A phenylalanine sits in the middle of the surface we are going to look at, on a helix that also carries several acidic side chains. It belongs to our target, a MerR family transcriptional regulator from Succinatimonas, and facing it is a minibinder of 69 residues. Every structure and binding outcome here comes from computation, and none has been measured.

The target sequence: MKIGELSAKTGCPVTRIRFYEQKGVMLKPKRGIGGQREYGDEDLTRLEFIMSCRVNGMKLECVKRFIEYVDKGKGTLWLYDRVNEYLKEVEIKRRQLDLVEDFLTRVKIRLQNELSDNCSKVLKDRFLKELTDSSKQEK

The starting binder: SELEKRLKELMAQKKKIAAKLKKIADDGDDSDGAKAERARLQGKMMLVRFKMYLTRIMMRKERERKEKQ

The two are predicted to dock like this:
Amino acid sequence: MKIGELSAKTGCPVTRIRFYEQKGVMLKPKRGIGGQREYGDEDLTRLEFIMSCRVNGMKLECVKRFIEYVDKGKGTLWLYDRVNEYLKEVEIKRRQLDLVEDFLTRVKIRLQNELSDNCSKVLKDRFLKELTDSSKQEK
Amino acid sequence: SELEKRLKELMAQKKKIAAKLKKIADDGDDSDGAKAERARLQGKMMLVRFKMYLTRIMMRKERERKEKQ
Repeated sequence: MKIGELSAKTGCPVTRIRFYEQKGVMLKPKRGIGGQREYGDEDLTRLEFIMSCRVNGMKLECVKRFIEYVDKGKGTLWLYDRVNEYLKEVEIKRRQLDLVEDFLTRVKIRLQNELSDNCSKVLKDRFLKELTDSSKQEK
Repeated sequence: SELEKRLKELMAQKKKIAAKLKKIADDGDDSDGAKAERARLQGKMMLVRFKMYLTRIMMRKERERKEKQ
């Protein structure tokens, strides 16, 4: 398939496909009889994987090295170390978010109590109901 | 042929996930529940696409090995 068809099938702009080729994340395509770029099903699947990695927040350098490992078996130890580093970073961020959530929960409880002391029953009931409805969506 | 069967199963999974993501987008639902479901499906899509990519690499390497024999 030509680059325009690859772009249409994946939703990836042609300029971004060429950028990935320049960075070595996408392999440079074979040339057809007319000298045009030609892409196969392996190229389509690689691009779809790259796009999903990017959507999920993986850095392009990490994606590139992961592809090099899969294609060529390069950098097994390096990639293992990078995966461990990313797992540690994810854990640290998750714990930081837990602390923020705990803080905000304590603030919410204090505000609920202040509203109870300073508001009419009607305003209190409305506010508490709105907070309950928001927590319901998290299930 | 085992790899081809595996790839077809993965393609079916990809199609189902894509349809669910499209429905969330078309409904315009910006609720926290919809955002969480979208993120979950995007993670599943990444895994399915990785497995498809790996499967195609294995299929290519198997063909190349047979051609050298």

That phenylalanine is target F49, and the binder lays its second helix across it. The starting design is our first baseline, and each variant is made from the current baseline and compared with it.

We begin with G43N/Y53N. Binder G43 grazes target N56, while Y53 rests against target R46, I67 and V70 and hydrogen-bonds to R46 and D71. The predicted effect is strongly negative, and the variant has no reliable placement on the target. Asparagine is probably too short to replace the tyrosine, though either mutation could contribute.

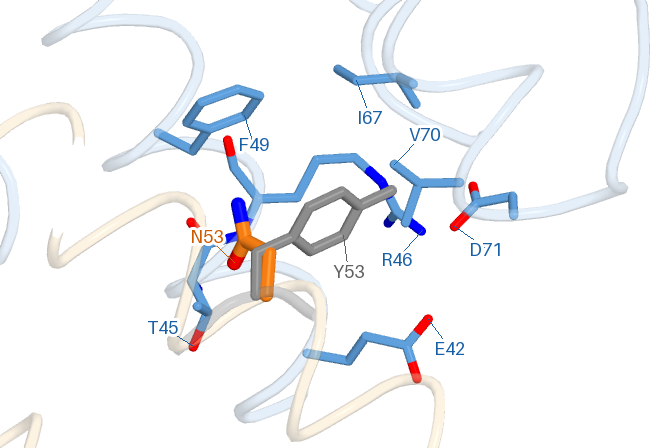
Y53N, laid onto the earlier pose near target R46, I67, V70 and D71, with the old side chain gray, the new one orange and target residues blue. Each close-up shows one of several predicted models, with close polar atoms joined by dashes; the description keeps to bonds found in a majority of the models.

F50M changes a binder ring that lies against target F49, F66 and V70. Predicted affinity hardly moves, so F50 stays. Methionine keeps target F49 and F66 but loses V70, which suggests that a flexible hydrophobic chain can do most of the ring's job.

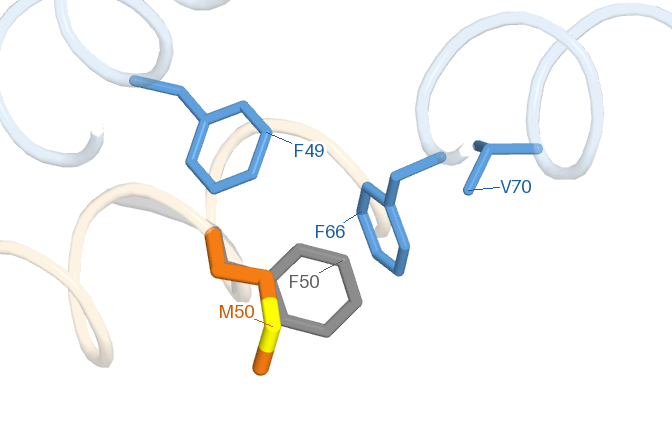
F50M beside target F49, F66 and V70.

Now take G43P/R49E. The glycine is the one beside target N56, and binder R49 lies along target E48 and F49, hydrogen-bonding to S52 and the E48 backbone. This variant is predicted to bind more weakly, and its pose is uncertain. Proline may disturb the helix, or target E48 may repel the new glutamate; we cannot separate the two.

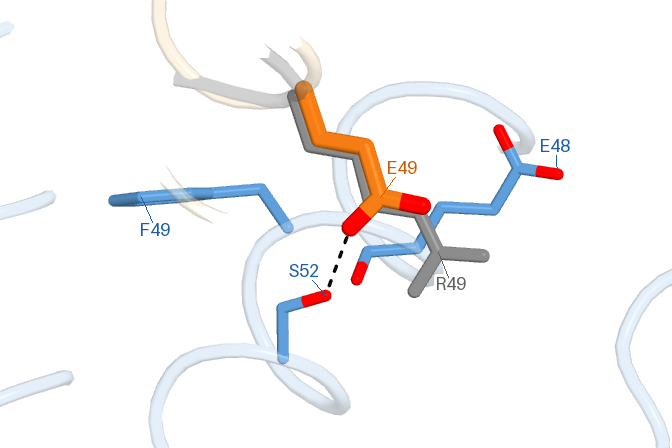
R49E with target E48, F49 and S52.

K20M/R38K alters one residue on each binder helix, neither in lasting contact with the target. The modelled interaction is about as strong as before, and we keep neither mutation. The new side chains also stay clear of the target, the likely reason they matter so little.

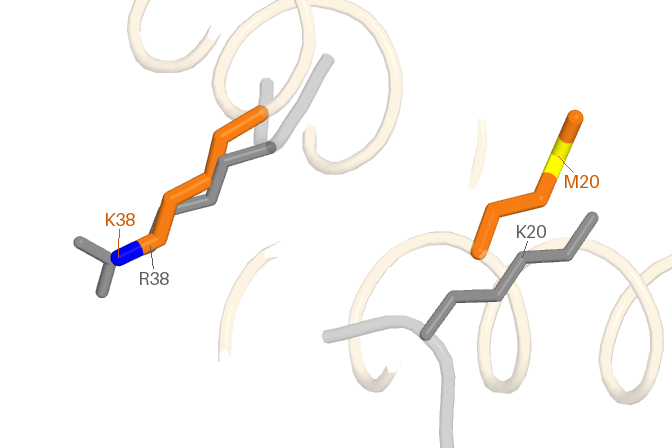
K20M/R38K, with no target residue near enough to draw.

Q42N shortens a binder residue that touches target V55 and makes a backbone hydrogen bond to N56. Predicted affinity increases, and this becomes the baseline. Asparagine makes the same contacts as glutamine, so they do not explain the gain.

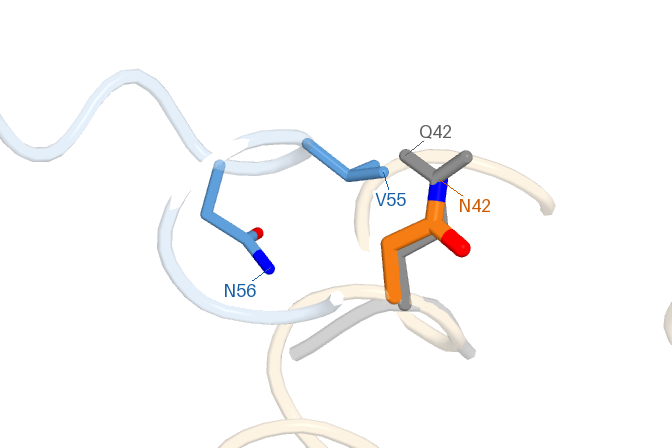
Q42N next to target V55 and N56.

Next comes G43R/R49H. In this baseline, binder G43 has a backbone hydrogen bond to target N56, and R49 still engages target E48, F49 and S52. The pair is predicted to boost binding greatly, and both mutations carry forward. R43 keeps the backbone bond, while H49 preserves the old arginine's contacts and also settles against target S52. Further along, binder M52 meets target T45, and Y53 reaches target E42. A more compact residue at position 49 may let the helix seat better, but this variant cannot divide the credit.

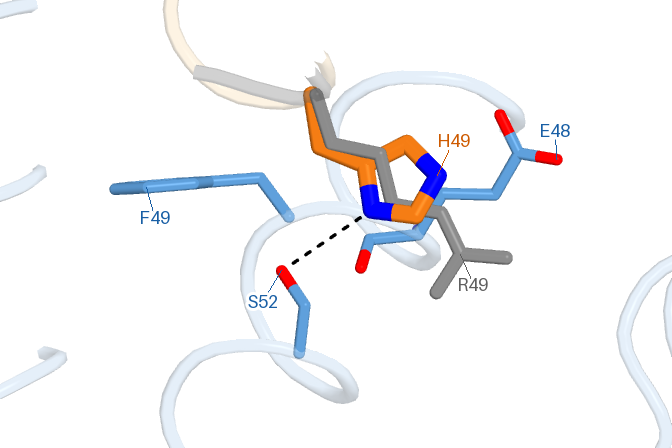
R49H among target E48, F49 and S52.

Consider Y53M/I57R. Binder Y53 now touches target E42, T45, R46, I67 and V70, with hydrogen bonds to R46 and D71, while I57 only skims target E42, V70 and D71. The modelled interaction gets much weaker. Methionine contacts target R46, F49, I67 and V70 but makes neither hydrogen bond. R57 touches target V70 and bonds to its backbone, and binder H49 loses its hydrogen bonds. Hydrophobic contact alone may be insufficient at position 53, although the arginine could share the blame.

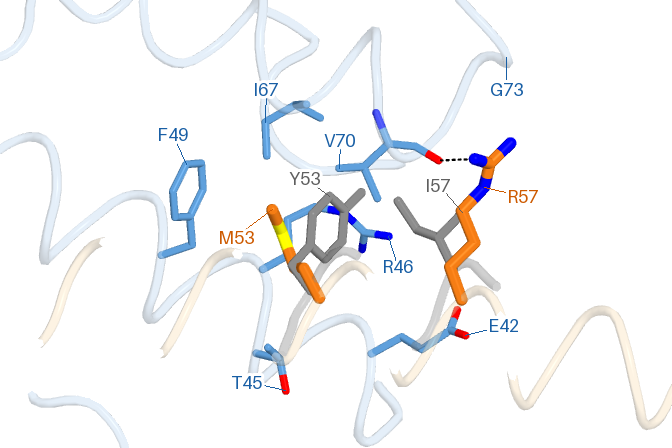
Y53M/I57R with target residues including R46, F49, I67 and V70.

R63K replaces a binder arginine that has no steady partner on the target. The predicted effect is neutral, and the baseline stands. Lysine finds no partner either and keeps the charge, so the target presumably sees little difference.

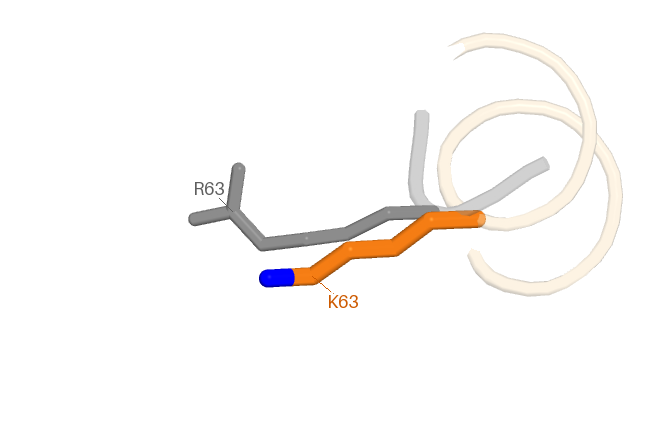
R63K, with no target residue within drawing range.

With R60Y, we change a binder arginine that lies against target E42 and forms a salt bridge with it. Predicted affinity decreases. The tyrosine makes no lasting contact, and binder Y53 also slips away from E42. This acidic end of the site seems to favor a positive charge, which an aromatic ring cannot supply.

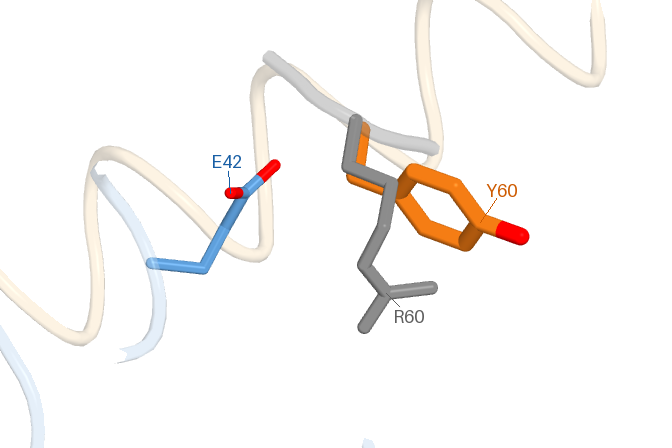
R60Y and target E42.

What about I57K? The binder's isoleucine only brushes target E42, V70 and D71. Predicted affinity is essentially unchanged, so I57 remains. Lysine does form salt bridges with target E42 and D71, but exposed charge pairs often barely repay the cost of shedding water and fixing a flexible chain, and that may be the case here.

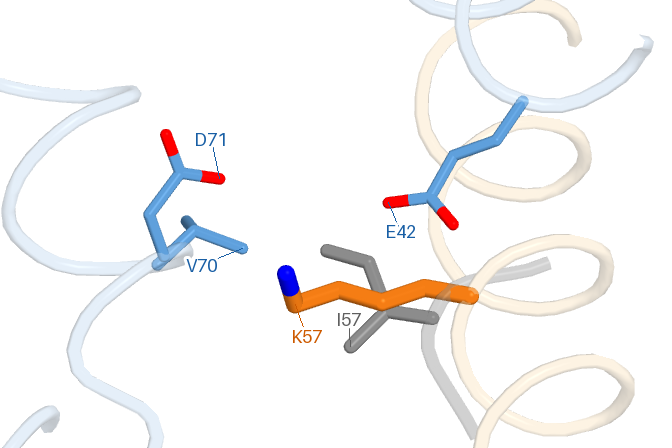
I57K near target E42, V70 and D71.

R60E/K61E reverses two binder charges: R60, paired with target E42, and K61, lightly touching target K72 and G73. The variant is predicted to bind far more weakly. E60 has no stable contact, E61 just grazes target T76, and binder H49, M52 and Y53 each lose some packing. A plausible cause is negative charge brought toward an acidic surface at the expense of a salt bridge, with each mutation's share unknown.

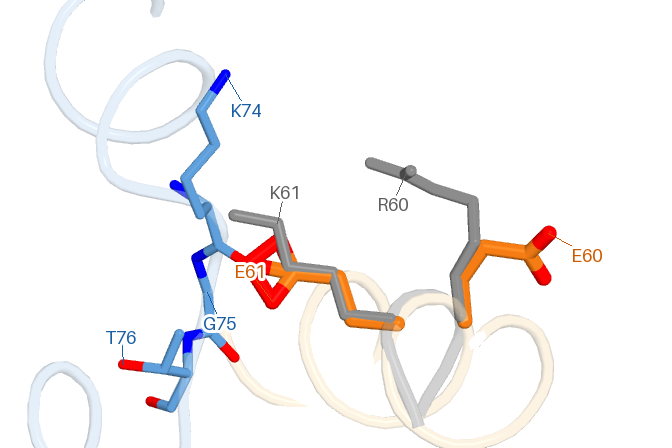
R60E/K61E, with the old binder laid onto the new pose, near target K74, G75 and T76.

We turn to N42L/H49L. Binder N42 contacts target V55 and N56, and H49 sits against target E48, F49 and S52, hydrogen-bonding to S52 and the E48 backbone. The predicted effect is positive, and both leucines enter the baseline. L42 keeps the asparagine's contacts, while L49 gives up the hydrogen bonds and leans on target E48 and F49. Binder M46 gains a backbone hydrogen bond to target S52, F50 reaches target L79, and R56 trades its salt bridge with target D41 for a hydrogen bond to T45. Perhaps a nonpolar neighbor suits the target's phenylalanine, but this pair alone cannot tell us which leucine matters.

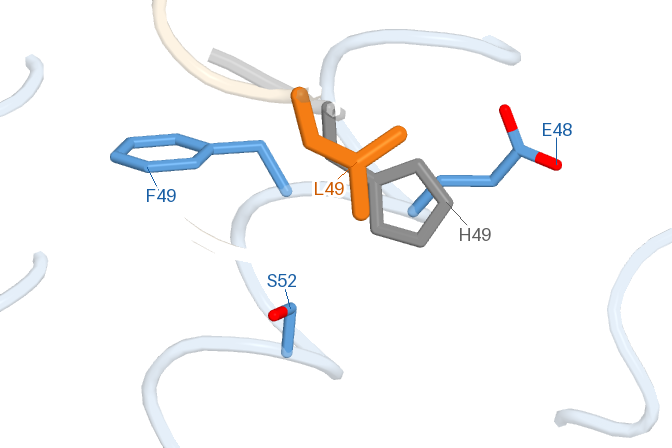
H49L facing target E48, F49 and S52.

Y53D puts aspartate in place of the binder tyrosine that spans target E42, T45, R46, I67, V70 and D71. It is predicted to diminish binding severely, and no dependable pose emerges. This time the loss belongs to position 53 alone. Aspartate could in principle pair with target R46, but it lacks the ring's bulk and probably brings its charge too near target E42 and D71.

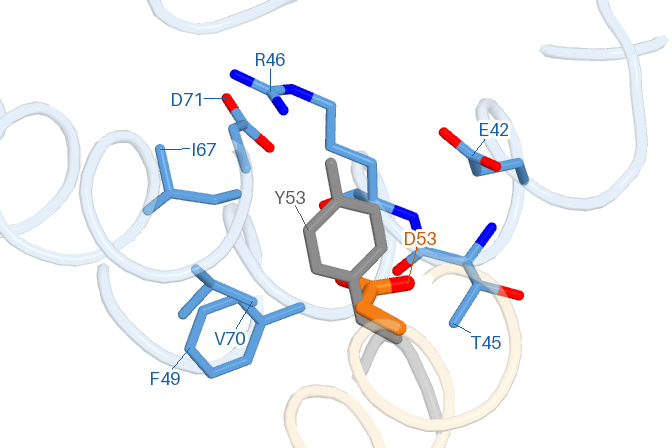
Y53D, laid onto the earlier pose, with target E42, T45, R46, I67, V70 and D71.

L42N restores asparagine where the binder's leucine touches target V55 and makes a backbone hydrogen bond to N56. The modelled interaction holds about level, and L42 stays. Both contacts persist. Since undoing this half of N42L/H49L costs so little, we can infer that H49L supplied most of that gain.

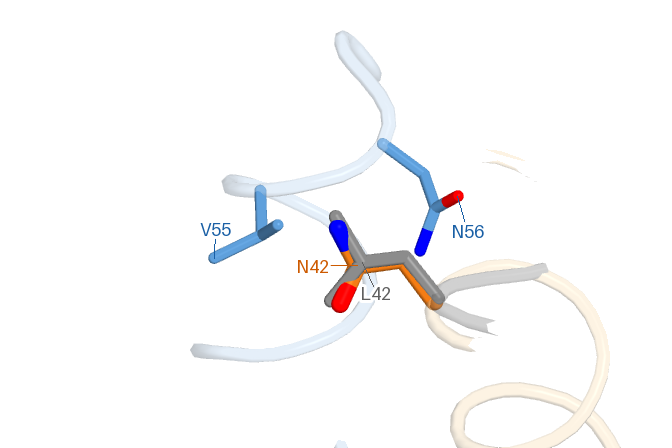
L42N alongside target V55 and N56.

In R43Y/L49N, we replace binder R43, with its backbone bond to target N56, and L49, which rests on target E48 and F49. Predicted affinity decreases sharply. Y43 scarcely reaches N56. N49 keeps the leucine's neighbors and adds a hydrogen bond to target S52, yet binder M46 loses its own bond to S52, F50 leaves target L79, and Y53 leaves target I67. The helix appears to sit less snugly, through either mutation or both.

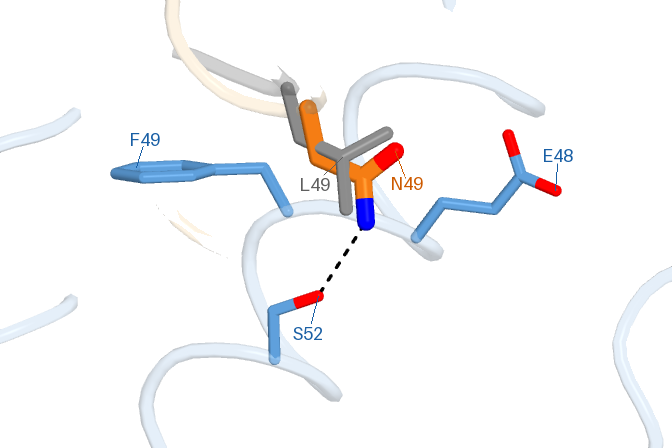
L49N with target E48, F49 and S52.

K61Y changes the binder lysine that hovers by target K72 and G73. The modelled interaction gets weaker. Tyrosine adds hydrogen bonds to the backbone of target D71 and G73, but binder F50 loses target L79. The new bonds at the edge may come at the cost of central packing, or the lost positive charge may matter.

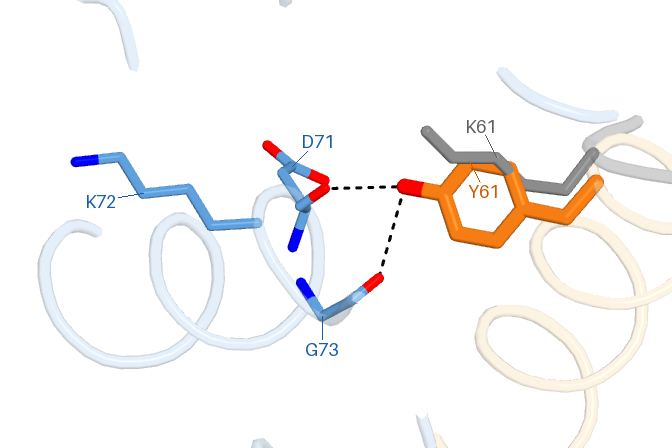
K61Y beside target D71, K72 and G73.

Y53Q swaps in glutamine for the binder ring that covers target E42, T45, R46, I67 and V70 and bonds to R46 and D71. The predicted effect is negative. Glutamine holds on only to target R46, touching it and hydrogen-bonding to its backbone, and binder R43 loses its bond to target N56. A neutral polar chain apparently recovers just part of what tyrosine provides.

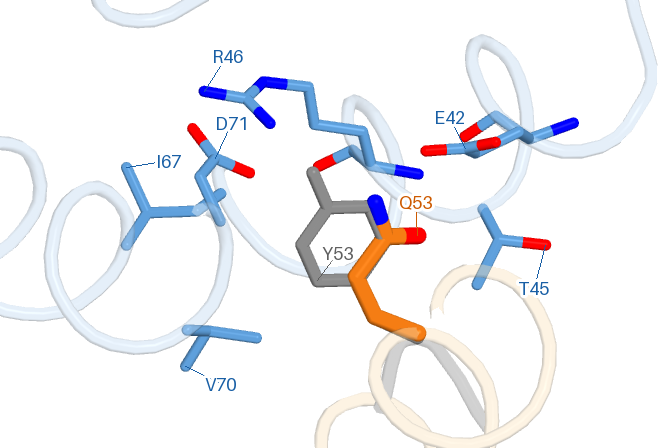
Q53 from Y53Q amid target E42, T45, R46, I67, V70 and D71.

M46R alters the binder methionine that nestles against target C53 and N56 and makes a backbone hydrogen bond to S52. This variant is predicted to bind much more weakly, and it cannot be placed with confidence. We have no new contacts to read, but the methionine's niche is probably a poor home for a larger, charged group.

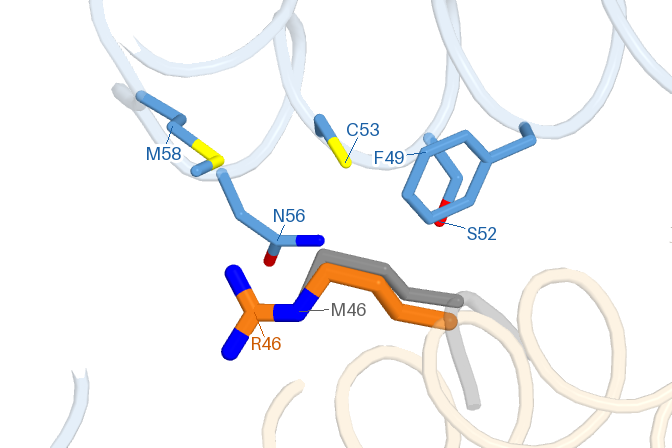
M46R near target F49, S52, C53, N56 and M58.

R43G returns glycine to the position where the binder's arginine has a backbone hydrogen bond to target N56. The mutation is predicted to diminish binding, so R43 stays. Glycine makes only glancing contact with N56, and binder F50 loses target L79. Arginine therefore contributes in its own right in this baseline. Because glycine managed the same backbone bond earlier, the advantage may lie in a steadier helix.

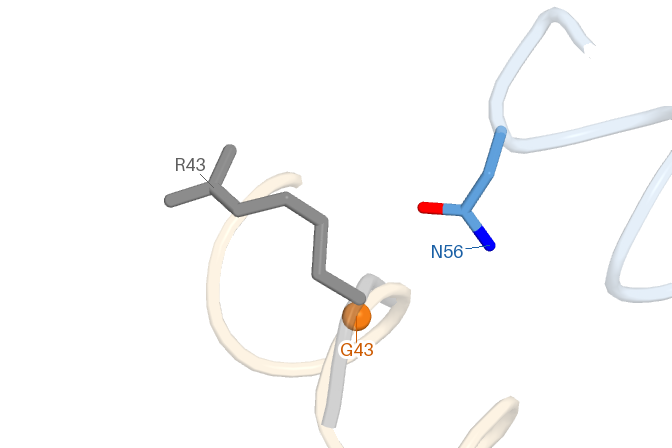
R43G and target N56.

The best design overall is thus the baseline set by N42L/H49L. It differs from the start by Q42L/G43R/R49L, has a confidently modelled interface, and is predicted to bind far more tightly than the starting binder.

Its sequence: SELEKRLKELMAQKKKIAAKLKKIADDGDDSDGAKAERARLLRKMMLVLFKMYLTRIMMRKERERKEKQ

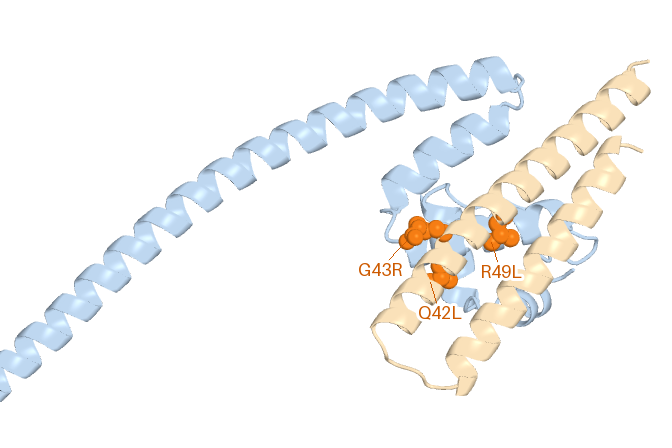
The whole final complex, with the target pale blue, the binder pale orange and the side chains that differ from the start as orange spheres.

So what does this target want from a binder? The predictions favor a helix with a hydrophobic center: methionine at position 46 against target C53, leucine at 49 against target F49, and phenylalanine at 50 reaching target F49, F66, V70 and L79, with methionine tolerated there in the starting design. At binder position 53 they favor tyrosine, whose ring packs broadly while it hydrogen-bonds to target R46 and D71. Every variant that replaces it is predicted to bind more weakly.

Toward target V55 and N56, the predictions favor leucine or asparagine at binder position 42, and arginine over glycine at 43. At the other end, they favor keeping binder R60 opposite target E42, with lysine beside it at 61. Binder K14 pairs with target E48, and binder M52 and R56 contact target T45, though no variant tests them. Positions 20, 38 and 63 tolerate the changes tried, and 57 accepts lysine.

The things to avoid, by these predictions, are arginine at binder position 46, smaller polar or acidic side chains at 53, and a pair of acids at 60 and 61. And an added hydrogen bond or salt bridge does not by itself raise predicted affinity here, so always check what happens to the packing around it.